# Side-chain recognition between a minibinder and a PIN domain protein

The target was a PIN domain-containing protein from Acinetobacter.

Target sequence: MIYLSLDTNALLDICFRVYPEQTFPKLWEMLDDLTLTTTIKFCACSSILEETRSKCAFFAYDESILDSFLTRFRVIIIDRDEVGSRILNIRTKLLAYPFAAGSAHATKDEPDVDLIATAQKYNTSGFVITGEIGFIGADWDTFNARARRKEQIKIPDICALIGVQSSSWLQLFQRYNFTLD

Starting binder sequence: MKKKRKGMSKKEDEEFKKENKKEIREILEKLGKDEEIIEKILEQVDKLEDEFNLDEEAFKEIKELLKNIPK

Co-folded model of the target and the binder:
Amino acid sequence: MIYLSLDTNALLDICFRVYPEQTFPKLWEMLDDLTLTTTIKFCACSSILEETRSKCAFFAYDESILDSFLTRFRVIIIDRDEVGSRILNIRTKLLAYPFAAGSAHATKDEPDVDLIATAQKYNTSGFVITGEIGFIGADWDTFNARARRKEQIKIPDICALIGVQSSSWLQLFQRYNFTLD
Amino acid sequence: MKKKRKGMSKKEDEEFKKENKKEIREILEKLGKDEEIIEKILEQVDKLEDEFNLDEEAFKEIKELLKNIPK
Repeated sequence: MIYLSLDTNALLDICFRVYPEQTFPKLWEMLDDLTLTTTIKFCACSSILEETRSKCAFFAYDESILDSFLTRFRVIIIDRDEVGSRILNIRTKLLAYPFAAGSAHATKDEPDVDLIATAQKYNTSGFVITGEIGFIGADWDTFNARARRKEQIKIPDICALIGVQSSSWLQLFQRYNFTLD
Repeated sequence: MKKKRKGMSKKEDEEFKKENKKEIREILEKLGKDEEIIEKILEQVDKLEDEFNLDEEAFKEIKELLKNIPK
């Protein structure tokens, strides 16, 4: 069984933007099967959920659809305080990489660490679900020699630094052999 | 409500934060980091301080980490 920590955009994508149930009912049926058989478990840090609700209000998305997703797939809500020591540890390590936090967008980066800390709670069974594409990957040793001042460290880059696994929705669907036909 | 370190007045708490940030700046200056990098690191330390009320041991860990930045 694996635990899937959902980022804000992952929640928006599955509920509204990319994979909504109305368009992809068979995909949602596969998620039903995976969650009912305890093959996967979804989780979300409370701060991620708060950010997601704020974005629903901003984009005028119907939050009842988000609530239905959370209920249907039995998403575990992890209180940010439960992962506080992990958050501190990750943020401390990131001090060595000053562009990773994005100084102009500090509040934007805080939930990214909460997301990763929530996956880290489950050790080798934890995955971050994110649509972000890393540019450093496992190549942190060369980062300082090749980094540009304006480059922002992405969620998969931080995951690689911390030793946390990450996946996109598409990679998850491929893992479980989803096909439209 | 602001969190205070054990046994410190508000003034002592502010002096503790100020001295530790001064030491962090000195470490980074000694490593030859430019001002933009130093300010970004100090900004992140401020955010950690605001949220976690860093104690002496936490600041010691940060300073040791930063001394080894060249990699």

All structures and outcomes described here were computed rather than measured, and real binding may differ.

## The binder's second helix and its neighbours

Trial 1 introduced D34W+L48T+I69L+K71Y into the starting design, the first baseline, and was predicted to impair binding severely. Binder Leu48, in the second helix, had rested against target Arg91 and Leu95, and the binder's loop residue Ile69 against target Ala96. The other two positions had no steady partner. The variant could not be placed reliably. A small, polar threonine may have covered Leu48's patch poorly, but no mutation was tested alone.

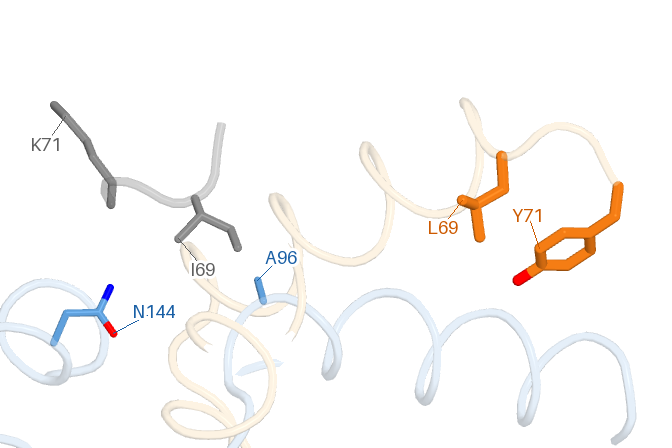
K71Y and I69L overlaid on the baseline pose near target Ala96 and Asn144, with old side chains gray, new ones orange and target residues blue. The close-ups each come from a single predicted structure, whose polar contacts are dashed; the text goes by what most predictions agree on, which may be fewer bonds.

Trial 2, Q44L+E51R+F52A+L65E, gave a large predicted loss. Binder Gln44 had hydrogen-bonded to target Arg91, and binder Glu51 had formed a salt bridge with target Arg80. The binder's Phe52 had covered target Gly84, Ile87 and Leu88, while its third-helix Leu65 met target Thr92, Lys93 and Ala96. No dependable pose emerged, plausibly because a hydrogen bond, a charge pair and nonpolar packing were all disturbed together.

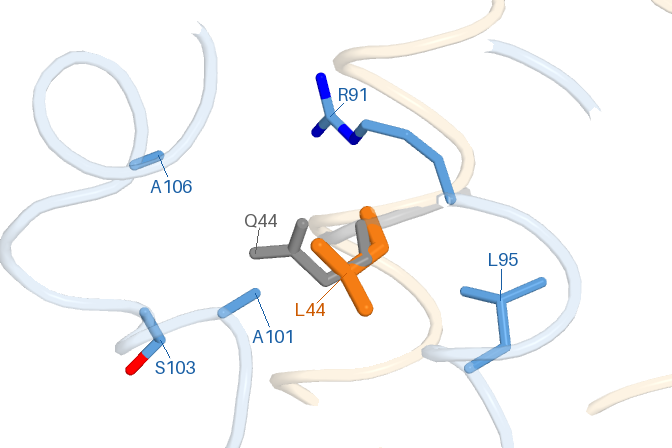
Q44L overlaid on the baseline pose near target Arg91, Leu95 and Ala101.

With Q44Y+E51K+F52I+L65Q in trial 3, the modelled interface deteriorated sharply. Different side chains at the same positions again left the binder's placement uncertain. Both variants had put a positive charge opposite target Arg80 and a polar group in place of binder Leu65.

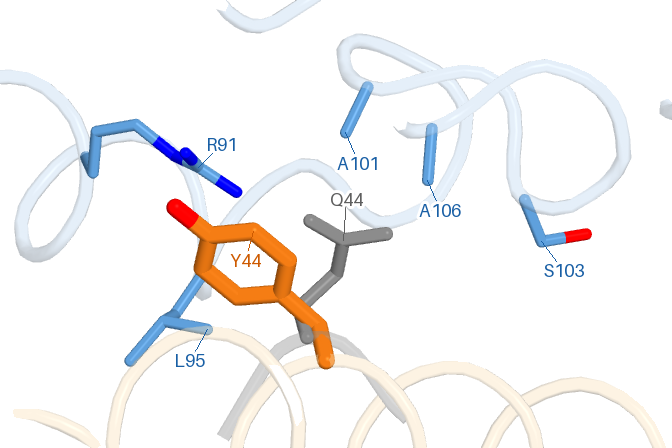
Q44Y overlaid on the baseline pose near target Arg91, Leu95 and Ala101.

Trial 4 made E51K alone, and predicted affinity decreased steeply. The binder's carboxylate, which had paired with target Arg80, became a positively charged amine, and no convincing complex remained. Attraction had probably turned into repulsion. This reversal could have sufficed to spoil trial 3, which therefore said little about its other mutations.

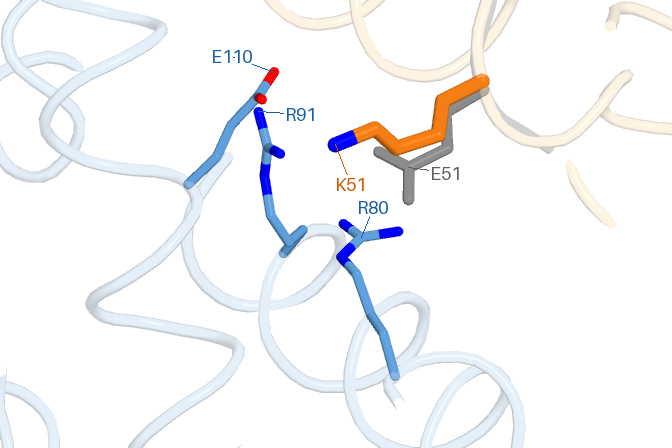
E51K overlaid on the baseline pose near target Arg80, Arg91 and Glu110.

In trial 5, K40L+F52I+L65T was expected to hurt binding greatly. Binder Lys40 had only grazed target Pro98, whereas binder Phe52 and Leu65 had lain against the target's helix. Their shorter, beta-branched replacements may have fitted that surface poorly, although there was no trustworthy pose to confirm it. The starting design remained the baseline.

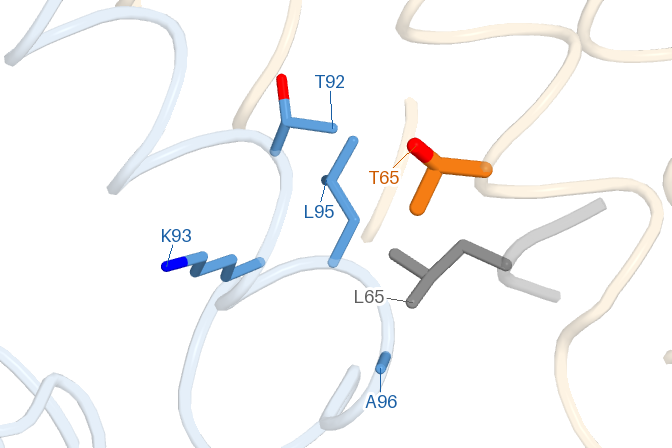
L65T beside target Thr92, Lys93, Leu95 and Ala96.

## The target's Pro98–Phe99 loop and adjoining helix

Trial 6 made I37W, and the modelled interface improved greatly. Binder Ile37, in the second helix, had touched target Pro98 and Phe99; tryptophan kept both contacts and reached target Asn144. Its broad indole probably suited the proline and phenylalanine rings.

The pose also shifted. Binder Asp34 gained a salt bridge with target Arg148, and binder Glu36 and Lys40 settled against target Phe99 and Pro98, respectively. In exchange, binder Gln44, Leu65 and Leu66 lost their respective packing against target Ala101, Thr92 and Leu95. I37W was carried into the new baseline.

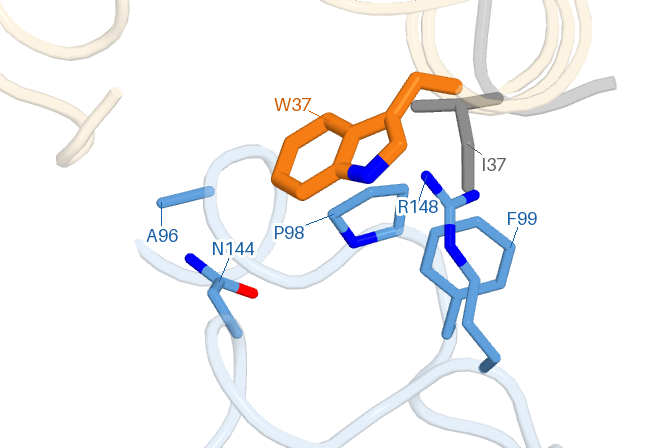
I37W beside target Pro98, Phe99, Asn144 and Arg148.

Trial 7 combined K40E+E51W+I62F and produced a large predicted loss. Binder Lys40 had sat near the like charge of target Lys150, so glutamate might have eased a repulsion. However, E51W removed the acid that now paired with target Arg80 and Arg91, and I62F enlarged a third-helix side chain already touching target Leu95. With the variant's position unresolved, the lost salt bridges were only a likely cause.

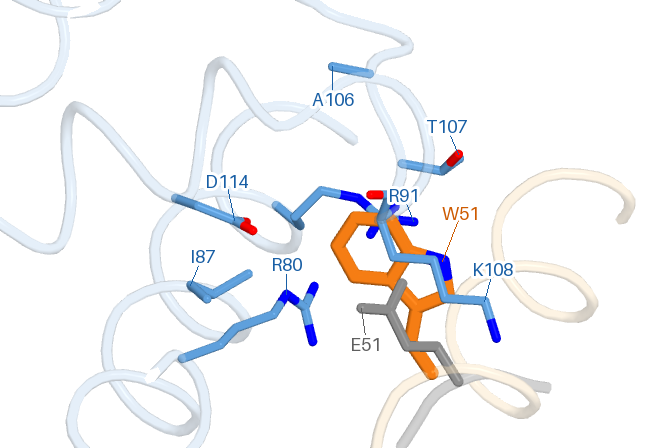
E51W overlaid on the baseline pose near target Arg80, Ile87 and Arg91.

E36D+L48F+E51H+F52I, in trial 8, was predicted to impair binding severely. The mutations shortened the acid paired with target Arg148, added bulk against target Arg91 and Leu95, and took the aromatic ring away from target Ile87 and Leu88. Histidine, being mostly neutral, was also unlikely to replace the salt bridges of binder Glu51. No reliable arrangement was found, and these effects could not be separated.

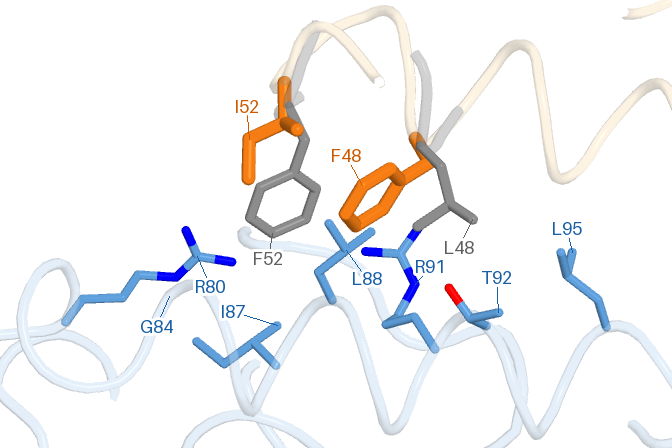
L48F and F52I overlaid on the baseline pose near target Ile87, Leu88, Arg91 and Leu95.

Trial 9, V45A, left predicted affinity essentially unchanged. Binder Val45, in the second helix, had pressed against target Leu95, which alanine only brushed. Meanwhile, binder Leu48 traded its contact with target Leu95 for one with target Leu88, perhaps offsetting the smaller side chain. The mutation was not kept.

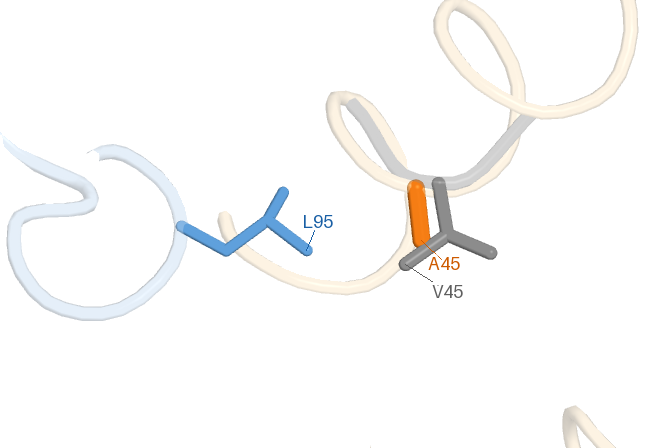
V45A beside target Leu95.

After E36P in trial 10, the modelled interface deteriorated. Binder Glu36, early in the second helix, had lain against target Phe99 and paired with target Arg148. Proline lost the salt bridge and most of that packing, and neighbouring binder Trp37 lost target Asn144. The missing charge and proline's constrained backbone may both have contributed. The baseline still carried only I37W.

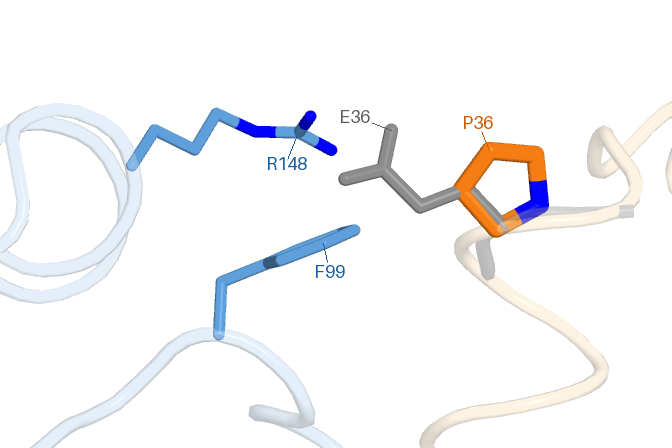
E36P beside target Phe99 and Arg148.

## The surface around target Leu95 and His105

Trial 11 introduced Q44R+L48I+E51D+I69A, and predicted affinity increased. Binder Gln44 had scarcely reached target Leu95 and His105. Arginine packed against both and hydrogen-bonded to His105 and the backbone of target Pro98. The binder's Ile48, Asp51 and Ala69 kept their predecessors' partners, while its Leu65 gained target Thr92 and Leu95 and its Leu66 regained target Leu95.

Arginine's length and hydrogen-bond donors offered a plausible explanation, but its contribution was not isolated. All four mutations entered the baseline.

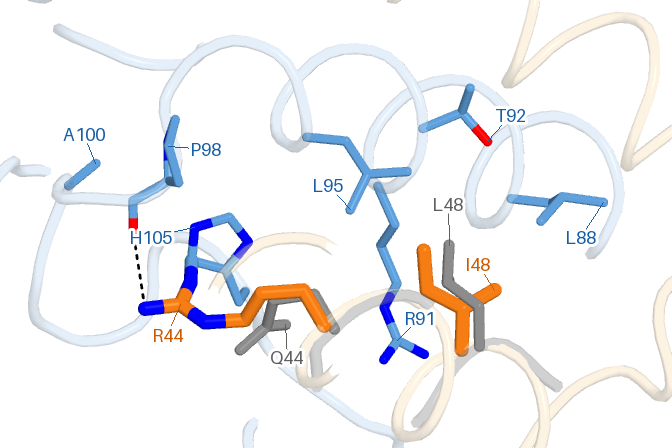
Q44R and L48I beside target Arg91, Leu95, Pro98 and His105.

In trial 12, W37F+R44Q+I48L brought a predicted loss. Binder Phe37 held target Pro98 and Phe99 but not Asn144, and binder Gln44 lacked arginine's hydrogen bonds. Binder Leu48 kept target Arg91 but exchanged Leu95 for Leu88. Binder Leu65 and Leu66 also lost target Leu95, so poorer burial of that leucine may have added to the cost.

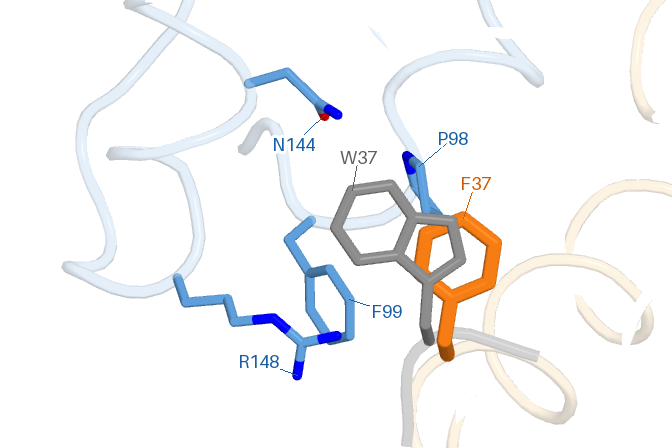
W37F beside target Pro98, Phe99, Asn144 and Arg148.

Trial 13 applied W37F+R44Q+D51E to the same baseline, and predicted affinity fell sharply. The contact with target Asn144 and the hydrogen bonds of binder Arg44 again disappeared, and binder Leu65 left target Leu95. Yet binder Gln44 still packed against that leucine, and binder Glu51 preserved the salt bridges. The contacts did not explain why this loss exceeded the previous one.

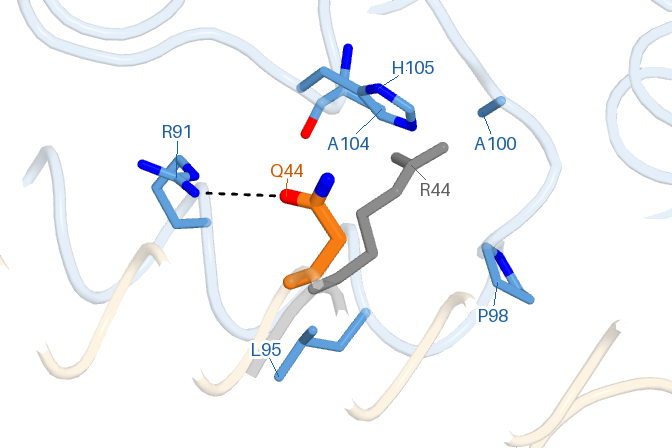
R44Q beside target Leu95, Pro98, Ala100 and His105.

M1S+L65V+K71Q, in trial 14, was predicted to improve binding. Binder Val65 retained only target Thr92, giving up Lys93, Leu95 and Ala96, and binder Arg44 stopped packing against target His105. At the binder's ends, Ser1 lost methionine's faint contact with target Ser85, while Gln71 skimmed target Asn144 and Ala145 as lysine had. These changes gave no clear reason for the gain. The three mutations were carried forward together.

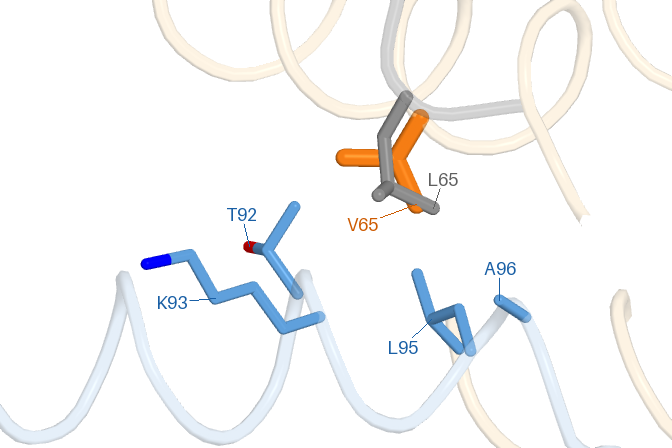
L65V beside target Thr92, Lys93, Leu95 and Ala96.

## From target Leu88 to the Pro98 loop

Trial 15 made I41H+F52I+A58G+L66P, and the modelled interface deteriorated drastically. Binder Ile41 had contacted target Pro98, and binder Phe52 had covered target Gly84, Ile87 and Leu88. In the binder's third helix, Ala58 had lightly touched target Leu88 and Leu66 had met target Leu95. The variant had no credible placement. Besides the altered packing, glycine and proline may have destabilized that helix.

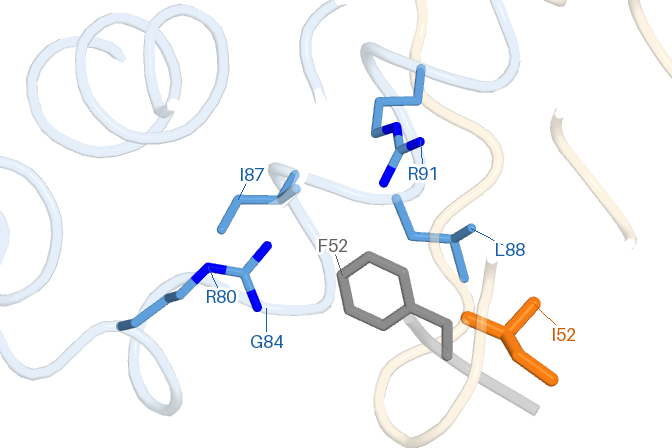
F52I overlaid on the baseline pose near target Gly84, Ile87 and Leu88.

In trial 16, F52L alone was expected to hurt binding. Binder Leu52 kept target Leu88 but no longer reached Gly84 or Ile87. Glycine leaves a shallow hollow on a helix, which a flat ring probably covered better than leucine could. Hydrophobicity alone seemed insufficient, and the baseline kept phenylalanine.

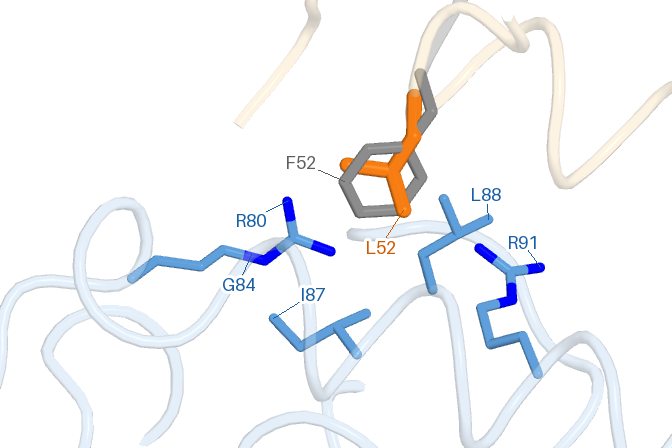
F52L beside target Gly84, Ile87 and Leu88.

Trial 17, W37F+I41V+R44Q+Q71K, made no appreciable difference to predicted binding and was not adopted. Binder Phe37 lost target Arg148 but held Pro98, Phe99 and, this time, Asn144. Binder Val41 still met target Pro98, and binder Lys71 stayed peripheral. Binder Gln44 kept a hydrogen bond to target His105, while losing arginine's packing and its bonds to the backbone of target Tyr97, Pro98 and Ala100. W37F+R44Q had accompanied losses in trials 12 and 13, so its effect apparently depended on the surrounding sequence.

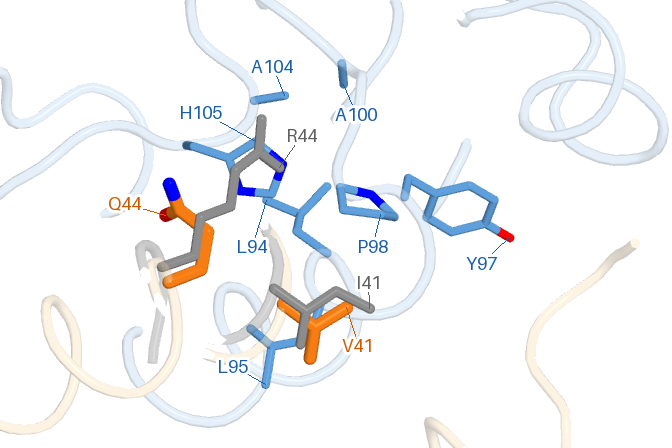
R44Q and I41V beside target Leu95, Tyr97, Pro98, Ala100 and His105.

## The whole interface

The best design came from trial 14 and carried M1S+I37W+Q44R+L48I+E51D+L65V+I69A+K71Q. It showed a large predicted gain over the start, with a confidently modelled interface.

Final binder sequence: SKKKRKGMSKKEDEEFKKENKKEIREILEKLGKDEEWIEKILERVDKIEDDFNLDEEAFKEIKEVLKNAPQ

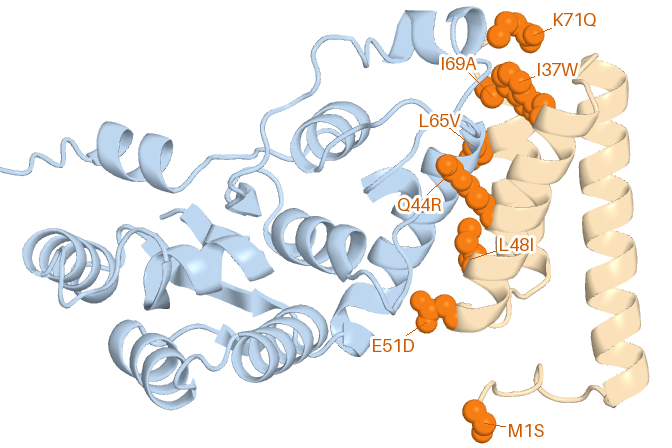
The final complex, with the target pale blue, the binder pale orange and side chains that differ from the start as orange spheres.

The predictions favored a binder whose second helix carried an aromatic side chain toward each end. Tryptophan at binder position 37, against target Pro98, Phe99 and Asn144, gave the only gain traced to a single mutation, although phenylalanine was tolerated in one background. At binder position 52, phenylalanine suited target Gly84, Ile87 and Leu88 better than leucine did.

They also favored an acid at binder position 51, facing target Arg80 and Arg91. Arginine at binder position 44 supplied hydrogen bonds to the target's loop backbone and His105, but was not indispensable. Aliphatic side chains at binder positions 48, 62 and 66 surrounded target Leu95, while binder positions 41, 45, 65 and 69 accepted smaller nonpolar residues in the combinations tried.

The changes to avoid, by these predictions, were a positive charge at binder position 51, loss of the ring at 52 and proline at 36. Evidence from combined mutations also argued, less firmly, against neutral residues at binder position 51, polar ones at 48 or 65, and helix breakers in the third helix.